# Nanobody swaps at a helical surface of YpeB

The target was YpeB, an uncharacterized protein from Escherichia coli O157:H7; the sequence used may be a single domain of it. The modelled site was mostly helical, with contributions from the N-terminus and a loop.

Target sequence: MEKEQLIEIANTIMPFGKYKGRRLIDLPEEYLLWFARKDEFPAGKLGELMQITLLIKTEGLTQLVQPLKRPL

Starting nanobody (VHH): QWQLVESGGGLVQAGGSLRLSCTASGFTVSTRIMAWYRQTAGNEREWVAFITPKGLTLYAKSVKGRFTISRDNAKNTVYLQMNSLKPEDTAVYYCATWSVSLSDFGEEHWGQGTPVTVSS

In silico complex, binder last:
């Protein structure tokens, strides 16, 4: 996991769905788990970042990502 | 001091299998998020798989169903079982973990890498 990816999950906006407009790091863990259980993460960069976000949340590391947020 | 040592790479025919090993010293693999990455010349490292202390496994879409990450706590070792190998899997494979301390959060510790070549 690269530090740049951590910055990206703090600053990338979910482009669709129930939580459209939220930063990836602010998506609920159970929402991300839904994608994982169904193997329905988006292809490409967005899906990769969502899986990293799930990893961070599952390990209880969300508070360490908060300082990486830039103003919207 | 932390060390990660990868082994098990080599030359294999397309459709074949390899098992990579990553042996850790200085920390216990079962208490850490452990990862496999790979890199081809001139490209950024690409994530392959994670395993967490809680047993969650996650895979890049390009390897899902073909690769399996696992660990053996008694040997302090993480494995990557690679099946149905393709030429596009040719890369140097790295084992990694990262710090969860506030001062160096997200800094990764890397092994030296083990090269894998998949011939057609």
């Amino acid at each position: 996991m690269e530090k740049e990816q951590l910055i990206e999950i703090a600053n990338t906006i979910m482009p669709f769905g129930k939580y459209k407009g939220r930063r990836l790091i602010d998506l609920p863990e159970e929402y991300l788990l839904w994608f994982a259980r169904k193997d329905e993460f988006p292809a490409g960069k967005l899906g990769e970042l969502m899986q990293i976000t799930l990893l961070i949340k599952t390990e209880g590391l969300t508070q360490l990502v908060q300082p990486l947020k830039r103003p919207l | 001091q932390w060390q990660l040592v990868e082994s098990g790479g080599g030359l294999v025919q397309a459709g074949g299998s390899l098992r990579l090993s990553c042996t850790a010293s200085g920390f216990t693999v079962s208490t850490r998020i452990m990862a496999w990455y790979r890199q081809t010349a001139g490209n950024e490292r690409e994530w392959v798989a994670f395993i967490t202390p809680k047993g969650l496994t996650l895979y890049a879409k390009s390897v899902k169903g073909r690769f399996t990450i696992s660990r053996d706590n008694a040997k302090n070792t993480v494995y990557l079982q690679m099946n149905s190998l393709k030429p596009e899997d040719t890369a140097v494979y790295y084992c990694a973990t990262w710090s969860v301390s506030l001062s160096d959060f997200g800094e990764e510790h890397w092994g030296q890498g083990t090269p894998v070549t998949v011939s057609s």

All structures and effects on binding described here were computed, not measured. Numbering is sequential along each chain and follows no antibody scheme. Every swap was made in the binder, on the best design so far, called the baseline.

## CDR3 and its pairing with CDR2

Step 1, V100T, ranked worse than the starting design. The swap put a hydroxyl in place of a methyl group in CDR3, but neither design could be placed reliably on the target, so no contact explained the result.

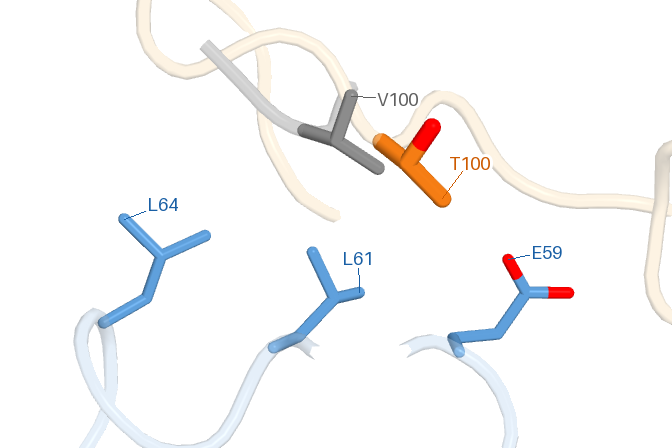
V100T near target E59, L61 and L64, with the old side chain in gray, the new one in orange and target residues in blue. These views use one predicted model apiece and draw its polar contacts as dashes; some don't hold up in repeat predictions, and the text doesn't count them.

E108R, in step 2, was predicted to be harmful. It reversed a charge in CDR3, and the binding geometry was again too uncertain to show why that mattered.

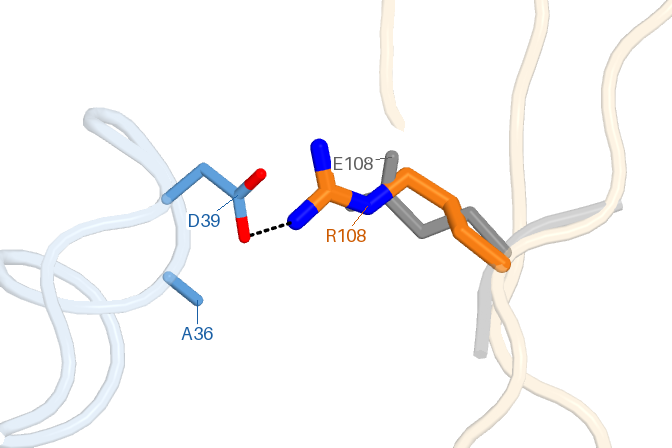
E108R near target A36 and D39, with the old binder laid onto the new pose.

Step 3 combined T52S with E108Q and ranked slightly better, so both entered the baseline. The binder now had a defined position: S52 in CDR2 lay against target L55 and E59 and hydrogen-bonded to E59, while Q108 touched target M1. A small hydroxyl suits a carboxylate partner, and shedding a negative charge may have helped near the site's acidic residues, but the step isolated neither swap.

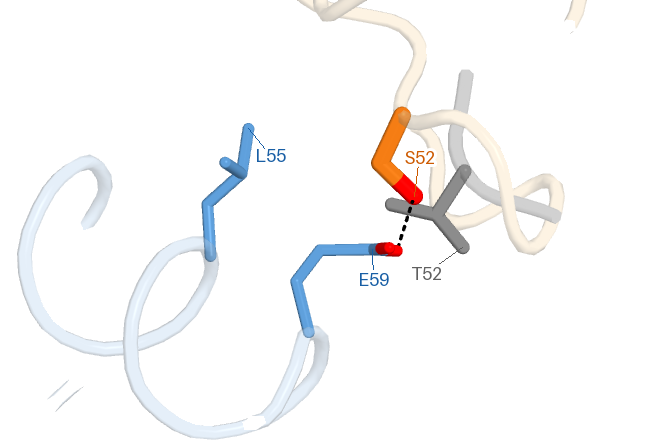
T52S with target L55 and E59.

## Around the target's leucines and N-terminus

In step 4, K54T left the ranking about the same and was not kept. Binder K54 had touched target E59, with hydrogen bonds to the backbone of target T58 and from its own backbone to E59. Threonine still touched and bonded to E59, which may have offset losing the T58 bond and two neighbouring contacts, binder S52 with target L55 and binder P53 with E59.

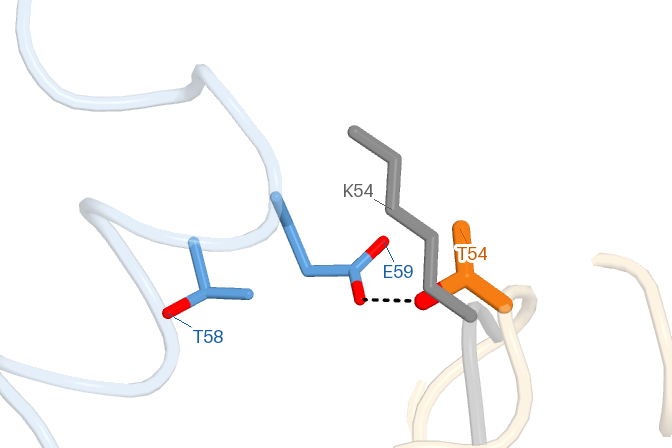
K54T with target T58 and E59.

Q108V, in step 5, was predicted to be harmless but no improvement, and glutamine stayed. Binder Q108 had touched target M1, whereas the valine design had no dependable placement, leaving the tie unexplained.

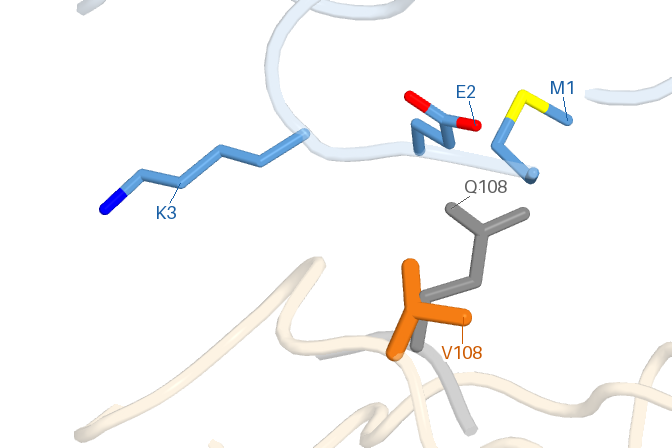
Q108V with target M1, E2 and K3.

With L56F in step 6, the modelled interface deteriorated. Binder L56 had rested against target L55 and T58, and with phenylalanine the complex became uncertain. A rigid ring may have fitted this stretch of helix less well than leucine did.

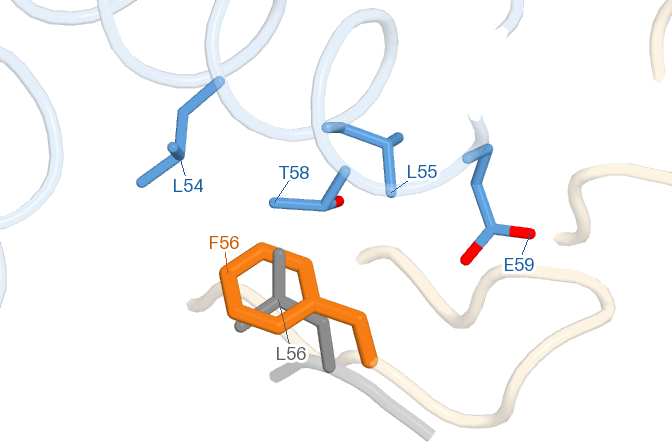
L56F with target L54, L55, T58 and E59.

Step 7, W98R, weakened the modelled interaction. The CDR3 tryptophan had covered target L6 and I52, and the arginine design found no clear position. Those aliphatic side chains probably offered little to compensate for burying a charge.

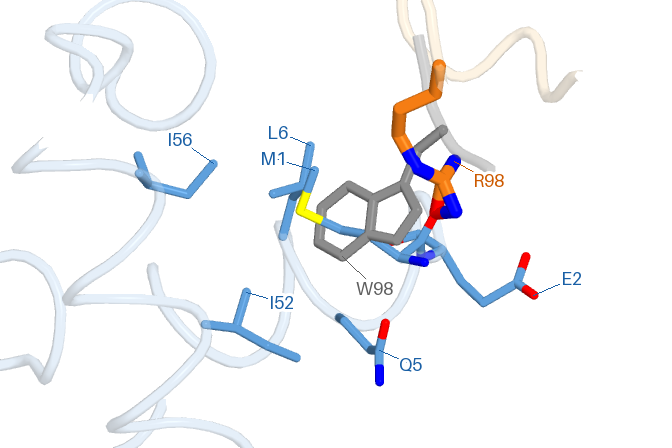
W98R with target residues including M1, L6 and I52.

G106E ranked worse in step 8. Binder G106 had only grazed target L6, and the glutamate design could not be positioned with confidence. A carboxylate may have been unwelcome beside that leucine.

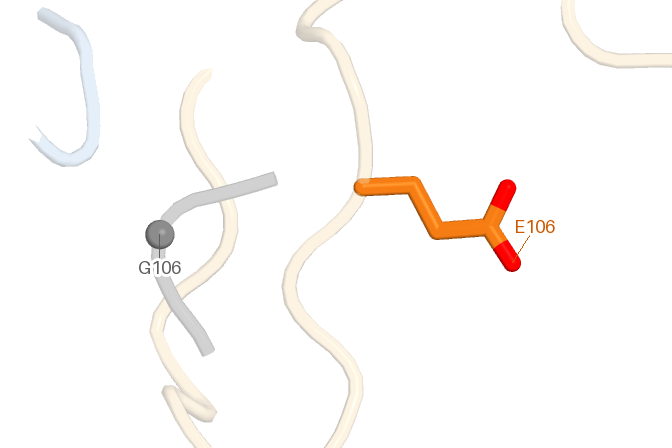
G106E, with the old binder laid onto the new pose and no target residue close enough to draw.

Step 9 paired L56R with F105S and was predicted to be harmful. Binder L56 had contacted target L55 and T58, and binder F105 had sat among target L6, L61 and L64. No reliable complex remained afterwards. Both swaps traded hydrophobic side chains for polar ones, so either could have been responsible.

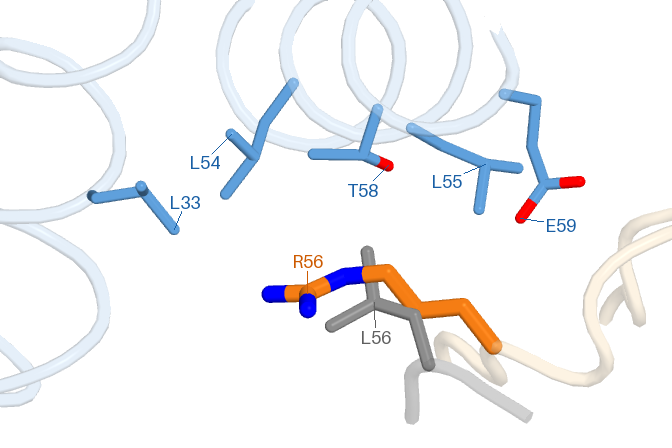
L56R with target residues including L54, L55 and T58.

In step 10, G106W improved the modelled interface and joined the baseline. Where glycine had only brushed target L6, tryptophan lay against target K3. An indole can cover the aliphatic stem of a lysine and interact with its charge, which may have outweighed two lost contacts, binder S52 with target L55 and binder W98 with target L6.

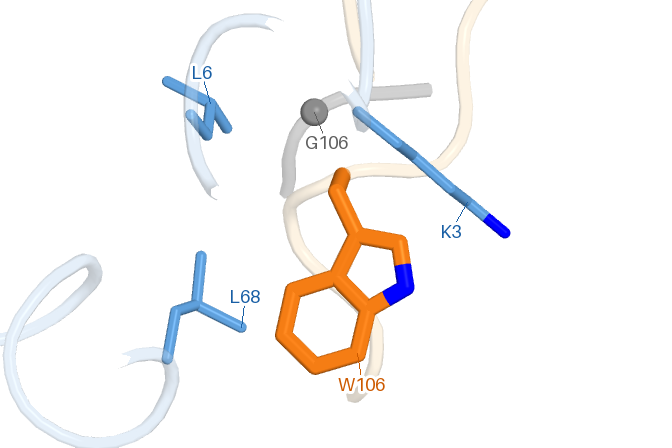
G106W with target K3, L6 and L68.

## The loops facing target E59 and K3

Step 11, S52Y with P53K, ranked far worse. Both original residues had pressed against target E59, with S52 supplying a hydrogen bond, and the new design had no trustworthy placement. Although lysine can pair with glutamate, two larger side chains may have crowded this turn, or losing proline may have loosened it.

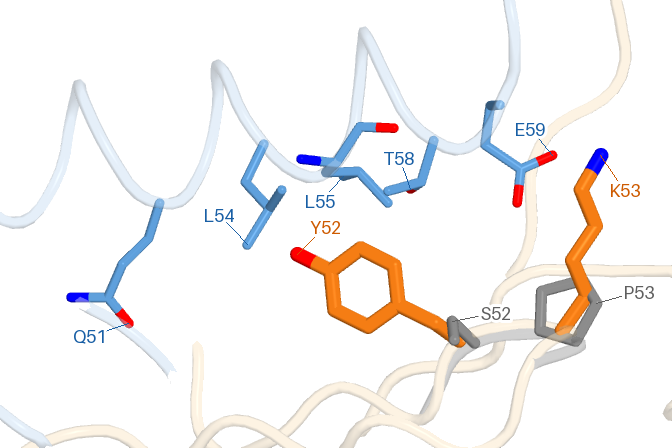
S52Y and P53K near target L55, T58 and E59, with the old binder laid onto the new pose.

S52T, in step 12, was predicted to be harmless, and the baseline stayed unchanged. Threonine preserved the contact and hydrogen bond with target E59 and also reached target L55. Binder K54 gained target T58 and binder F105 gained target L61, while binder F50 lost target M1 and I52. Either small hydroxyl residue seemed adequate, hinting that E108Q had mattered more in step 3, though the background differed.

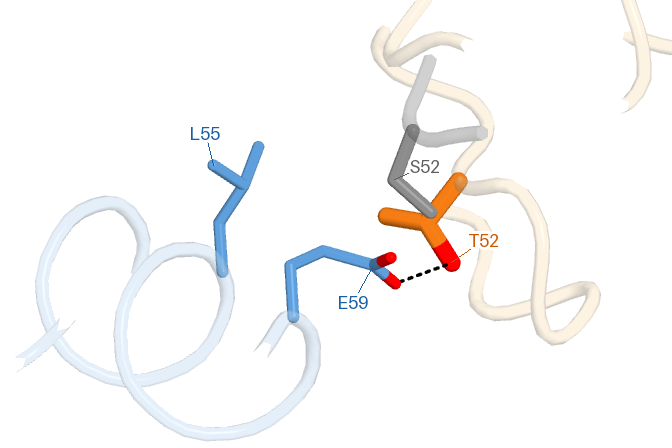
S52T with target L55 and E59.

Step 13 introduced L102P and W106F, which together ranked about level with the baseline and were not kept. Neither residue at binder position 102 made lasting contact. Phenylalanine retained tryptophan's contact with target K3 and added L6, suggesting that a smaller aromatic ring could serve. Binder K54 and F105 made the same gains as in step 12, and binder F50 lost target M1.

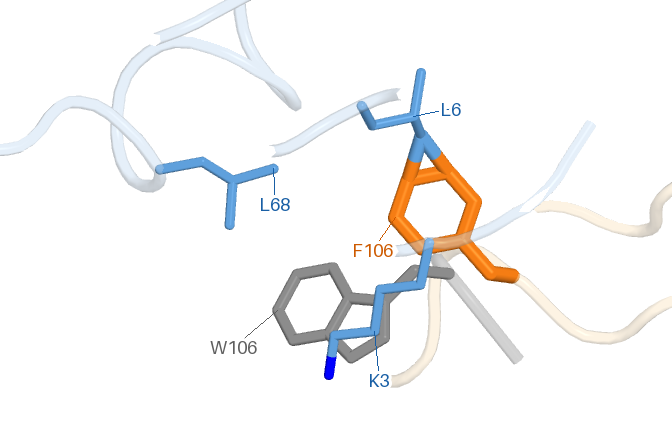
W106F with target K3, L6 and L68.

With S52T and W106E in step 14, the modelled interaction became much weaker. The original residues had engaged target E59 and K3 respectively, and the new complex was poorly defined. Because S52T alone had been harmless on this baseline, W106E was the likely cause. Despite the nearby target lysine, the position seemed to favor an aromatic surface over an opposite charge.

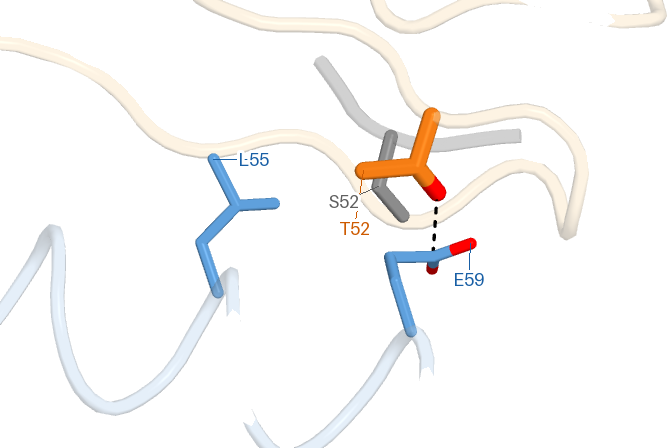
S52T beside target L55 and E59.

## Along the target from Q51 to L64

Step 15, Y59Q, was predicted to be harmful. Both side chains only skimmed target Q51, so local contacts did not explain the result. The differences lay in CDR3, where binder F105 lost target L6 and L64, while binder V100 reached L64 and binder W106 reached target M1 and L64. Dislodging F105 may have cost more than those gains returned.

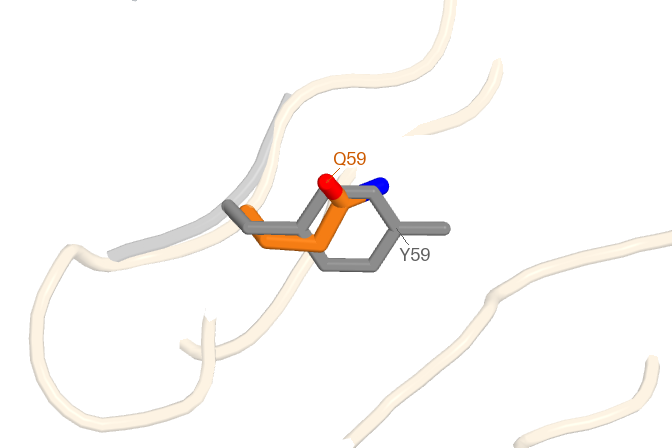
Y59Q, with no target residue close enough to draw.

V100T, in step 16, ranked far better and was carried forward. Valine had made no persistent contact, whereas threonine lay against target E59. Binder L102 also gained target L61 and Q63, and binder K54 gained target T58, although binder F50 lost target I52. A hydroxyl plausibly suited the glutamate's surroundings better than a methyl group, though no hydrogen bond from T100 appeared. The same swap had ranked worse in step 1, so its benefit probably depended on the intervening swaps positioning CDR3 against the target.

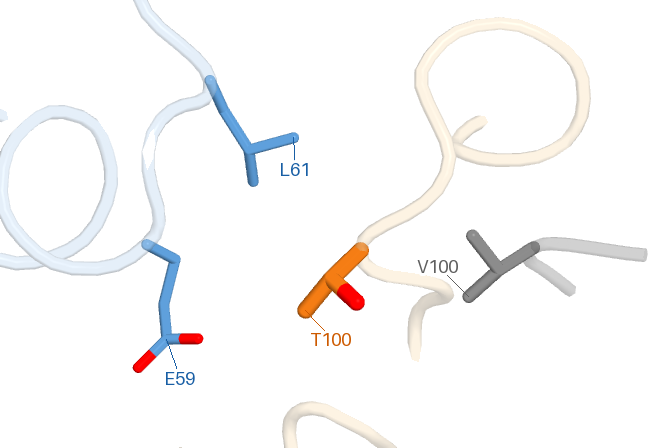
V100T near target E59 and L61, with the old binder laid onto the new pose.

In step 17, L58V made the modelled interface deteriorate. Binder L58 had touched target Q51, and valine reached I52 and L55 as well. In the framework, binder Y37 gained contact and a hydrogen bond with target E2, and binder W47 moved from target Q51 to I52. However, binder F50 lost target L55 and binder K54 lost target T58. The shorter, beta-branched side chain may have shifted the binder into a poorer fit despite the new contacts.

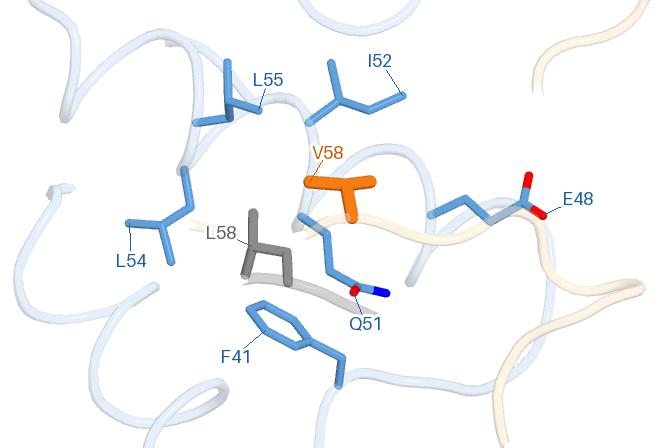
L58V with target residues including Q51, I52 and L55.

## The whole interface

The best design was the step 16 baseline, carrying T52S, V100T, G106W and E108Q. It ranked far better than the start, and its interface was predicted with confidence.

Final sequence: QWQLVESGGGLVQAGGSLRLSCTASGFTVSTRIMAWYRQTAGNEREWVAFISPKGLTLYAKSVKGRFTISRDNAKNTVYLQMNSLKPEDTAVYYCATWSTSLSDFWEQHWGQGTPVTVSS

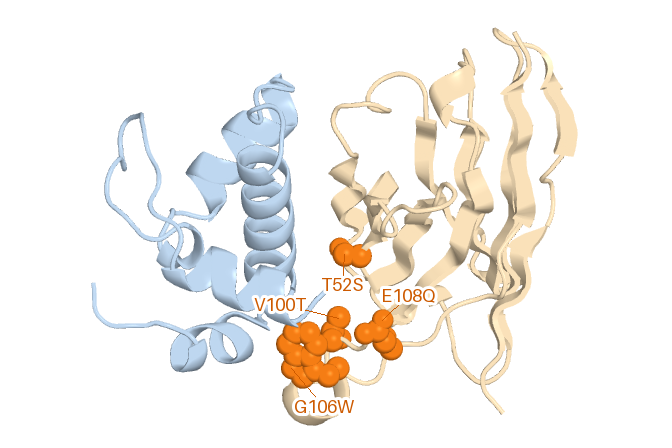
The final complex, with the target in pale blue, the binder in pale orange and side chains that differ from the start as orange spheres.

The predictions favored a binder that covered YpeB's leucines with hydrophobic side chains and met target E59 with small polar ones. In CDR2, that meant serine or threonine at 52 beside P53, lysine or threonine at 54 for hydrogen bonding, and leucines at 56 and 58 along target Q51 to T58. Binder I33, Y37, W47 and F50 supplied further contacts but were never varied.

In CDR3, the favored arrangement had W98 at target M1, F105 among target L6, L61 and L64, and an aromatic residue at 106 against target K3. Binder L102 lay along target L61, Q63 and L64. Threonine at 100 was favored beside target E59, but only with the other retained swaps present.

The predictions argued against arginine at binder 98 or 108, glutamate at 106, phenylalanine at 56, valine at 58 and glutamine at 59. They also disfavored enlarging 52 and 53 together, or making both 56 and 105 polar.